# Mutating a nanobody against ribosome-binding factor A

A phenylalanine on a helix of ribosome-binding factor A from Eubacteriales offers its ring to a binder. The rest of the site combines nonpolar side chains, a histidine and several charged residues, spread over helices and a loop. All binding described here is the forecast of a structure prediction model, with neither structures nor outcomes measured.

Target sequence: MSYQRAERIAEEIKRELSDILRSHVRDPRITEMVSVVKVEVSKDLRHAKIYVSVLGDKEEKQKTMEGLDRATGFIRKELGQRLGLRYVPEIRFILDESIEYSIHIAQKIEELKKKEQDENQ

Starting nanobody: EVQLLESGGGEVQPGGSLRLSCAASGFTSNLTSMSWYRQAPGKQREWVSVINFIGNTSYAESVKGRFTISRDNAKNTLYLQMSSLRAEDTAVYYCAKKGSPRRDSPLYWGQGTLVTVKP

A model of the two together, with the target as the first chain:
């Protein structure tokens, strides 16, 4: 029962956190750089690991992760308001580099396909 | 009641530096973006720079490499470090902040602070 509740809360956090990051970081002049990959909530529902994908070089990723860490309290407050929870899990952001590699490879393939089309025209 | 209060403007020689500050208070969301705009005499108000709550930034081409925006989320204060100032940077500088994360949310404005770069 608590395991299934933890998974449901994780899904709710992922959905709402993705919207928070998109809504509050979104500005037409700033490129969106952060995506929520998955959320893991502890069985006691007190802790949440937030795995994020960050677009950019090593330095840009580090700055973004530091920014997320500094904003944890504000993000947790916003999550509590959206989810209607009396106690929101403590959140921790973790960089997920596996998805970035897949995204990078997909972008490289798309670039090669565009070059191939231009050359055949 | 929401308030934005700019400070730090003044007179400076070409090539000089100034640091502008903007204190924000009364906002229901501390997570929305903050920005700087400026308006020179006889010209339209133009965007200068923006920063989101994570710290990602963007700059107008005319100020890239010379101006640095930053924010202190704990103090709810926005900064603009200006360097290599030129005569064309003379303007009233305005702080602006979105009231909510909605796309159509209006910007709230401060009263402005005057920056004069003397020839």
């Amino acid at each position: 029962m608590s395991y299934q509740r933890a998974e449901r809360i994780a899904e709710e956090i992922k959905r709402e956190l993705s919207d928070i990051l998109r809504s509050h970081v979104r500005d037409p002049r700033i490129t969106e750089m952060v995506s929520v990959v998955k959320v893991e909530v502890s069985k006691d529902l007190r802790h949440a690991k937030i795995y994020v994908s960050v677009l950019g070089d090593k330095e840009e990723k580090q700055k973004t992760m530091e920014g997320l860490d500094r904003a944890t309290g504000f993000i947790r407050k916003e999550l509590g308001q959206r989810l209607g929870l009396r106690y929101v899990p403590e959140i921790r952001f973790i960089l997920d580099e596996s998805i970035e590699y897949s995204i990078h490879i997909a972008q490289k393939i798309e670039e090669l396909k565009k070059k191939e089309q231009d050359e055949n025209q | 009641e929401v308030q934005l209060l700019e400070s730090g403007g003044g007179e400076v020689q070409p090539g000089g530096s100034l640091r502008l500050s903007c204190a924000a208070s009364g906002f229901t969301s501390n997570l929305t973006s903050m920005s700087w705009y400026r308006q020179a005499p006889g010209k339209q108000r133009e965007w200068v720079s923006v920063i989101n709550f994570i710290g990602n930034t963007s700059y107008a081409e005319s100020v890239k490499g010379r101006f640095t925006i930053s924010r202190d989320n704990a103090k709810n204060t926005l900064y603009l470090q200006m360097s290599s100032l030129r005569a064309e940077d003379t303007a009233v500088y305005y702080c602006a902040k979105k009231g909510s994360p909605r796309r159509d949310s209006p910007l709230y404005w401060g009263q402005g602070t005057l920056v004069t770069v003397k020839p």

Residues are numbered sequentially along each chain, not by an antibody scheme. Initially, binder Leu31 and Asn73 meet that ring, target Phe74, while the binder's CDR2 loop covers target His24, Val25 and Ile30. Each variant is compared with the parent, the best design so far, and its mutations are kept only if it becomes the new parent.

1. Asparagine 30 to valine, serine 58 to alanine and leucine 107 to tyrosine are together predicted to be helpful, and this variant becomes the parent. Val30 rests against target Phe74, which asparagine only grazed. Ala58 gives up a hydrogen bond to the backbone of target Arg29 but still touches that residue and adds Ile30. Tyr107 has no stable contact. Added nonpolar packing may explain the gain, though no single mutation can be credited.

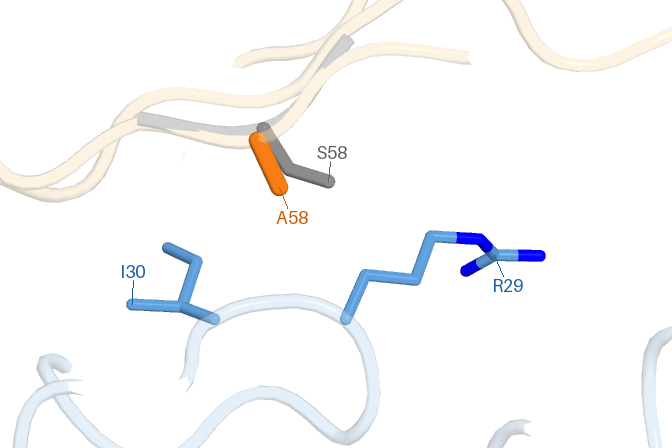
Serine 58 (gray) to alanine (orange), with target Arg29 and Ile30 (blue). The close-ups each come from a single predicted structure, whose polar contacts are dashed; the text follows the consensus of the predictions, so the two can differ.

2. Asparagine 56 to isoleucine, in CDR2, is predicted to be harmful. The side chain stays on target Ile30 and trades Glu32 for Met33, but cannot keep the hydrogen bond to Thr64. Binder Asn52 and Phe53 also lose target Val25, so the extra hydrophobic surface apparently does not repay the losses.

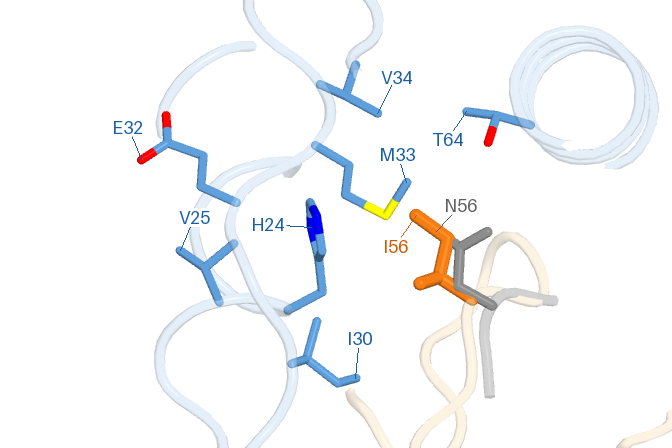
Asparagine 56 to isoleucine, near target Ile30, Glu32, Met33 and Thr64.

3. Asparagine 52 to threonine is predicted to be helpful, giving the next parent. This CDR2 residue loses its hydrogen bond to the backbone of target Val25, but adds His24 to its packing against Val25 and Ile30. Binder Ser33 now pairs backbone to backbone with target His24 and touches Val25, which binder Phe53 and Ile54 release. Binder Leu31 exchanges target His24 for Ile75. The compact, branched threonine may let CDR1 settle more closely.

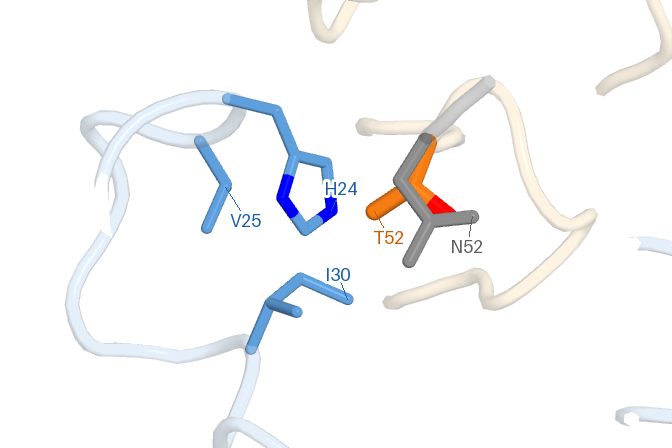
Asparagine 52 to threonine, beside target His24, Val25 and Ile30.

4. Tyrosine 107 to tryptophan, in CDR3, is predicted to be very harmful. In the current parent the tyrosine lies against target Arg26, as aromatic rings often do with arginine. The larger ring fails to hold that contact, and binder Lys98 and Arg103 approach the same arginine, probably repelling it. Binder Ser33 also loses its backbone bond.

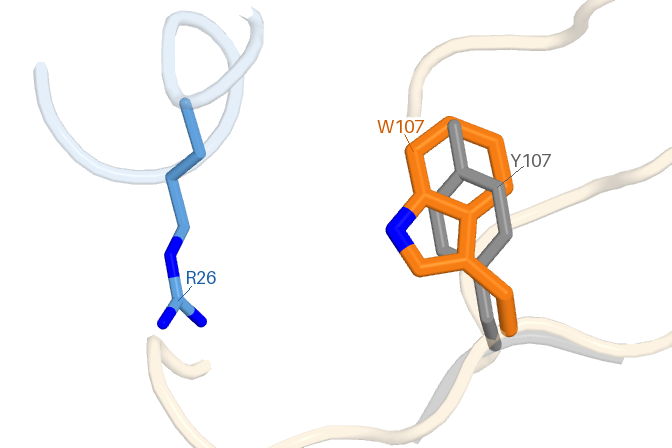
Tyrosine 107 to tryptophan, with target Arg26.

5. Combining threonine 28 to serine, valine 50 to tyrosine and isoleucine 54 to threonine is predicted to be harmful. Position 28 loses a glancing touch on target Gln81, and Tyr50 keeps target Ile30 but leaves Asp27. Where Ile54 spanned target Thr64, Gly67 and Leu68, threonine reaches only Leu68. Thinner CDR2 packing is a plausible cause.

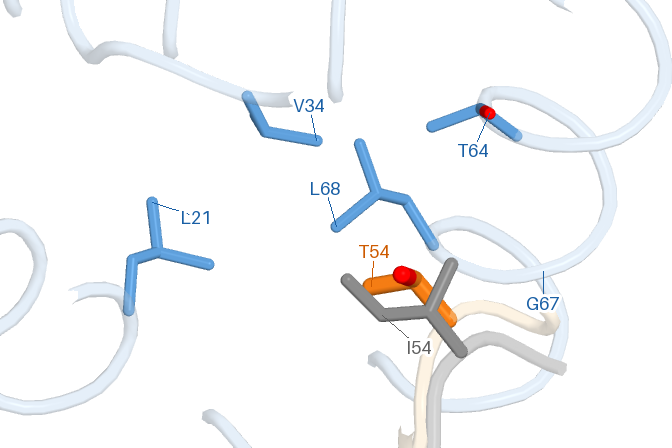
Isoleucine 54 to threonine, facing target Thr64, Gly67 and Leu68.

6. For asparagine 56 to leucine, the predicted effect is harmful. In this parent Asn56 only skims target Ile30 and Thr64, and leucine does much the same while brushing Glu32. The contacts do not explain the decline.

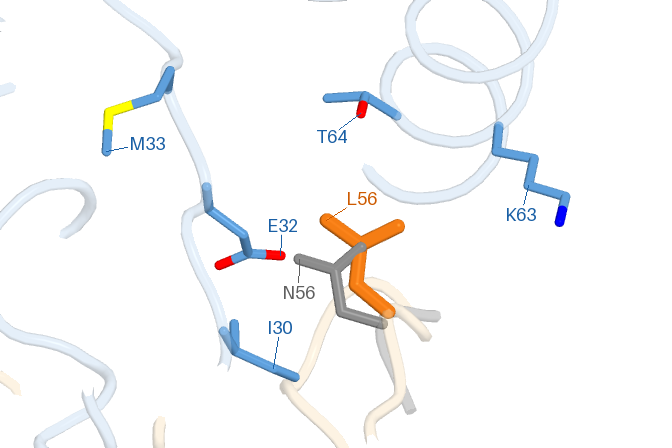
Asparagine 56 to leucine, near target Ile30, Glu32 and Thr64.

7. Threonine 32 to asparagine, threonine 57 to tyrosine and tyrosine 107 to tryptophan are jointly predicted to be very harmful. The two threonines lightly touched target His24 and Ile30, respectively, and Tyr107 lay against target Arg26. The variant cannot be placed reliably, so its contacts are unknown. Trp107 was damaging alone and may account for much of this.

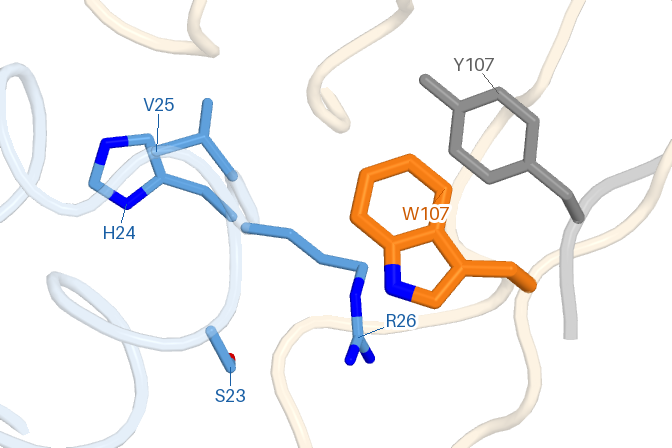
Tyrosine 107 to tryptophan, with target Ser23 through Arg26.

8. A variant with threonine 52 to serine, asparagine 56 to proline and tyrosine 107 to leucine is predicted to suffer severe harm. Lacking threonine's methyl group, Ser52 leaves target His24 and Val25 and, like Pro56, merely grazes Ile30. Leu107 does not hold target Arg26, and binder Ser33 loses its backbone bond. Several supports go at once, so their costs cannot be separated.

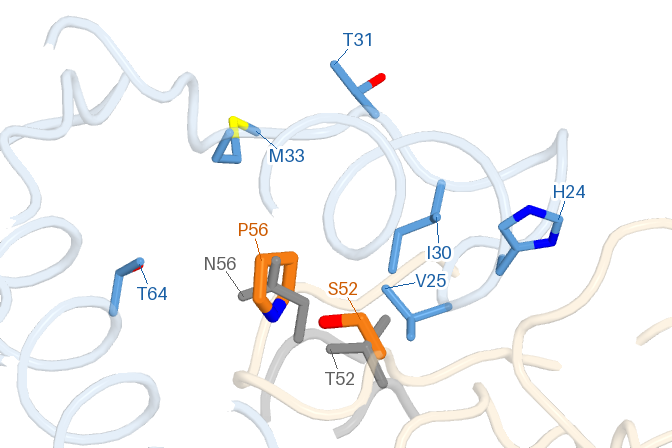
Threonine 52 to serine and asparagine 56 to proline, near target His24, Val25 and Ile30.

9. Valine 30 to isoleucine, in CDR1, is predicted to be harmful. Both side chains sit against target Phe74, and the contacts give no reason why an additional carbon should matter.

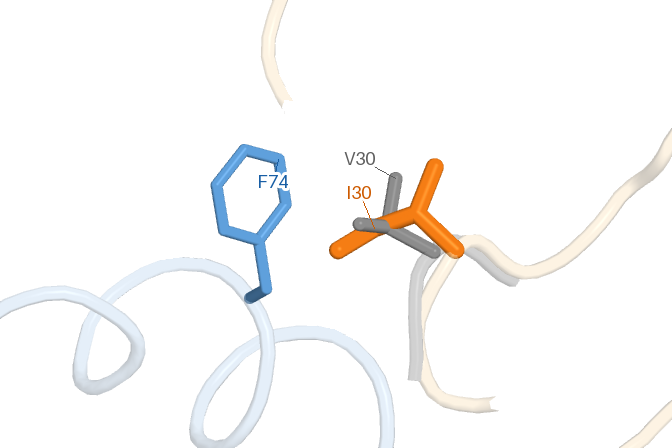
Valine 30 to isoleucine, beside target Phe74.

10. Changing arginine 103 to glutamine is predicted to be very harmful. This CDR3 arginine only brushed target Ser23, and glutamine finds no lasting partner. The larger changes are elsewhere: binder Ser33 loses target His24 and Val25, and binder Leu31 slips from target Ile75 back to His24. The arginine may support the arrangement of the loops indirectly.

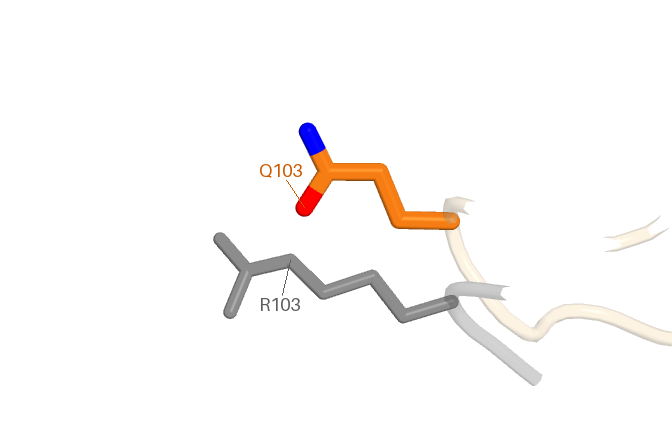
Arginine 103 to glutamine, with the old binder overlaid on the new pose and no target residue near enough to draw.

11. Alanine 58 to tryptophan is predicted to be harmful. The big ring extends from target Ile30 to Thr31 and Met33, and binder Asn56 gains a hydrogen bond to target Thr64. However, binder Thr52 loses target Ile30, and binder Ser33 loses target His24 and Val25. The new contacts seem to be worth less than those they displace.

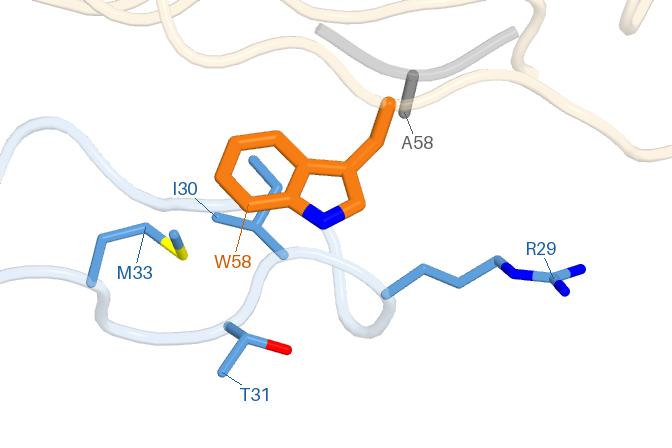
Alanine 58 to tryptophan, with target Ile30, Thr31 and Met33.

12. With proline 101 to isoleucine, the predicted effect is very harmful. The CDR3 proline nestles among target Ile20, His24 and Glu78, and its backbone hydrogen-bonds to Arg82. Isoleucine reaches only target Ser23 and His24, and the binder's Ser33 backbone bond disappears. Proline's rigid ring probably holds the loop in a shape that suits these helices.

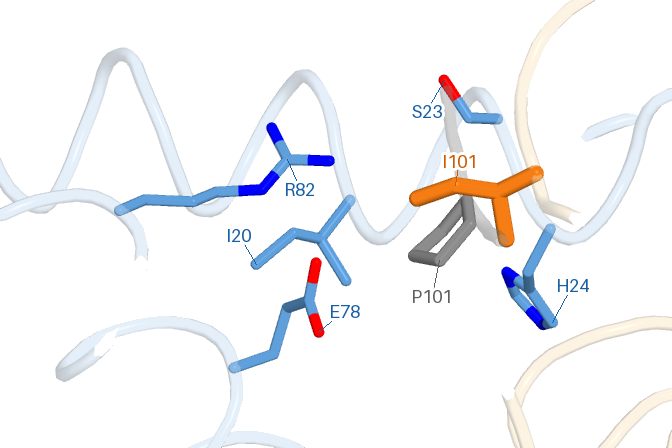
Proline 101 to isoleucine, among target Ile20, His24, Glu78 and Arg82.

13. Together, threonine 28 to serine, asparagine 56 to histidine and arginine 102 to proline are predicted to be harmful. Ser28 drops a faint contact with target Gln81, while His56 leans on target Ile30 and hydrogen-bonds to Thr64. Pro102 removes a like-charge pairing with target Arg82, but also the packing against it. Binder Ser33 and Thr52 both lose target His24, which may outweigh the gains.

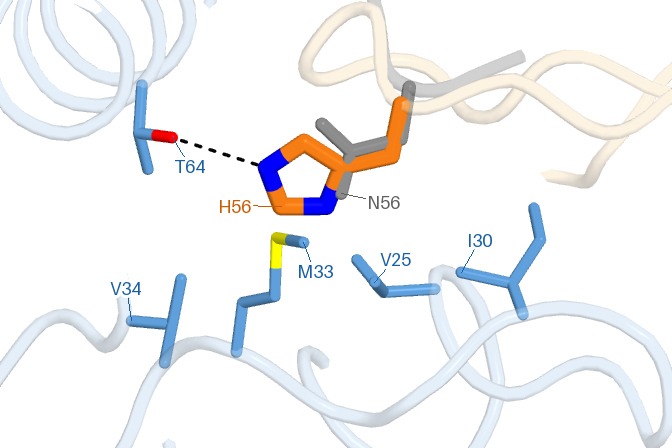
Asparagine 56 to histidine, near target Ile30 and Thr64.

14. Phenylalanine 53 to leucine is predicted to be very harmful. The CDR2 ring bridges target His24, Ala71 and Ile75, whereas leucine meets only Ile20. CDR1 suffers too, with Val30 leaving target Phe74 and Leu31 leaving target Ile75 and Glu78. This spot appears to need a broad, flat side chain as well as a hydrophobic one.

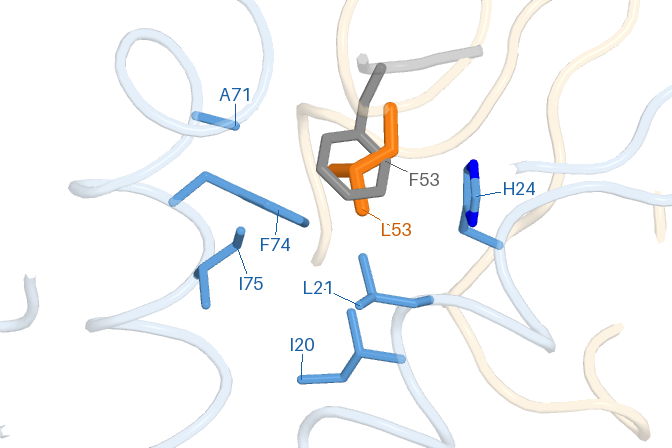
Phenylalanine 53 to leucine, among target Ile20, His24, Ala71 and Ile75.

15. Threonine 32 to arginine, valine 50 to asparagine and alanine 58 to valine are predicted to be very harmful as a set. In the parent, Thr32 skims target His24, Val50 lies on target Asp27 and Ile30, and Ala58 shares that isoleucine. No trustworthy complex emerges for the variant, so crowding or lost nonpolar packing can only be suspected.

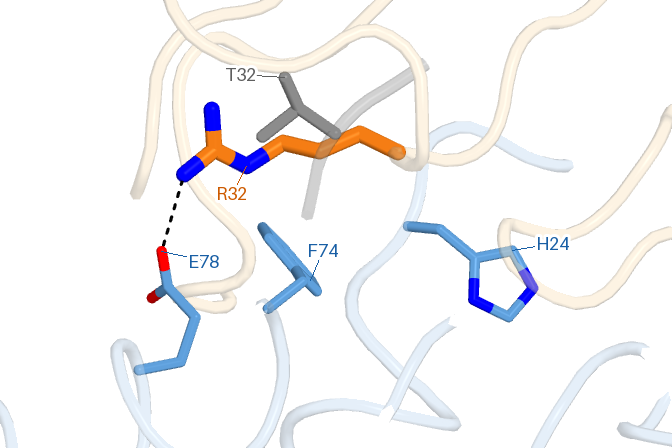
Threonine 32 to arginine, with target His24, Phe74 and Glu78.

16. Asparagine 56 to phenylalanine is predicted to be very harmful. Asparagine lay at the fringe of target Ile30 and Thr64, and with the ring in its place the binder has no dependable modelled position. Excess bulk is one possible reason.

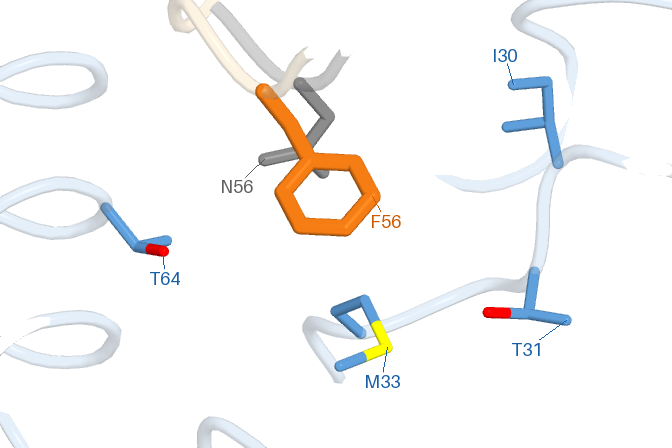
Asparagine 56 to phenylalanine, near target Ile30, Met33 and Thr64.

17. Mutating valine 30 to aspartate is predicted to do great harm. Aspartate still contacts target Phe74, which suggests a problem of chemistry: a carboxylate gives up water to sit against a nonpolar ring and gets little in return.

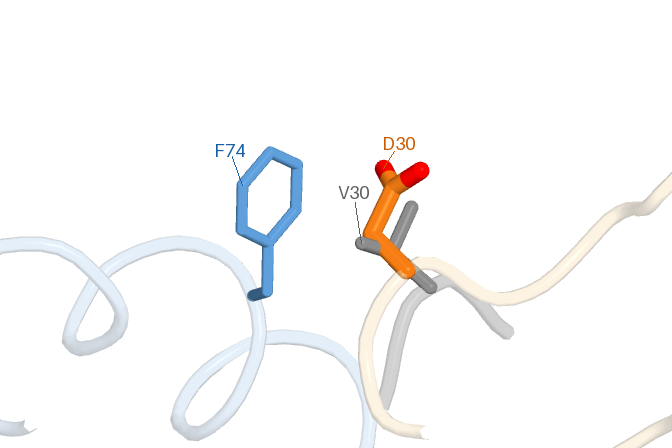
Valine 30 to aspartate, beside target Phe74.

18. The combination of valine 30 to aspartate, threonine 52 to asparagine and serine 105 to alanine is predicted to be very harmful. The binder shifts, and Asp30 leaves target Phe74. Asn52 regains its hydrogen bond to the backbone of target Val25, while binder Ser33 loses its bond to target His24. Position 105 has no stable contact either way. Single mutations already disfavor both Asp30 and Asn52, so the effect of Ala105 is unknown.

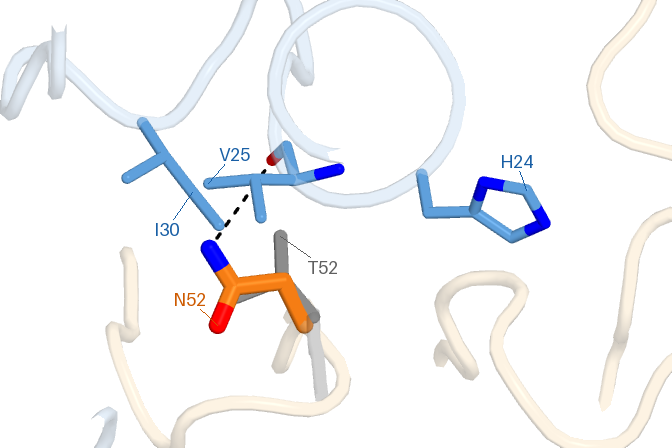
Threonine 52 to asparagine, beside target His24, Val25 and Ile30.

The best design is variant 3, carrying asparagine 30 to valine, asparagine 52 to threonine, serine 58 to alanine and leucine 107 to tyrosine. It is predicted to be far better than the start, with moderate confidence in its modelled interface.

Final sequence: EVQLLESGGGEVQPGGSLRLSCAASGFTSVLTSMSWYRQAPGKQREWVSVITFIGNTAYAESVKGRFTISRDNAKNTLYLQMSSLRAEDTAVYYCAKKGSPRRDSPYYWGQGTLVTVKP

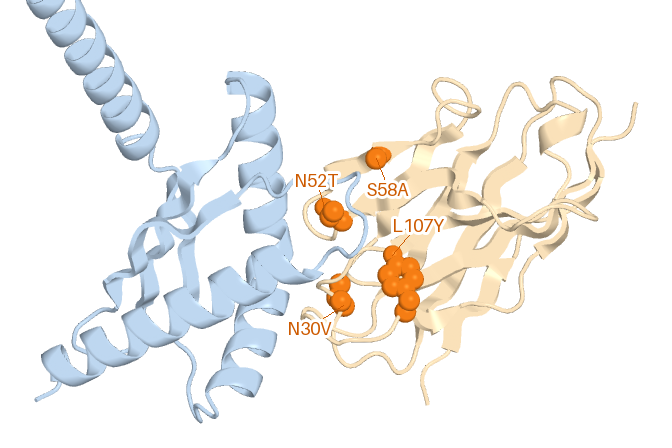
The final complex, with the target pale blue, the binder pale orange and side chains that differ from the start as orange spheres.

Against this target, the predictions favor closely fitted, mostly nonpolar packing. On the helices, that means valine at binder position 30 and leucine at 31 against target Phe74, an aromatic ring at 53 spanning target His24, Ala71 and Ile75, and probably isoleucine at 54. At the target's loop, they favor threonine at binder position 52, with compact neighbors at 50 and 58 over target Ile30. Thr52 comes with a backbone bond from binder Ser33 to target His24, which many poorer variants lose. In CDR3, they favor rigid Pro101, Tyr107 against target Arg26, and Arg103 despite its sparse contact.

The predictions argue against negative charge or extra bulk at binder position 30, hydrophobic replacements for Asn56, and tryptophan at 58 or 107. New contacts at the edge are not expected to help when they unsettle the fit around target His24 and Val25.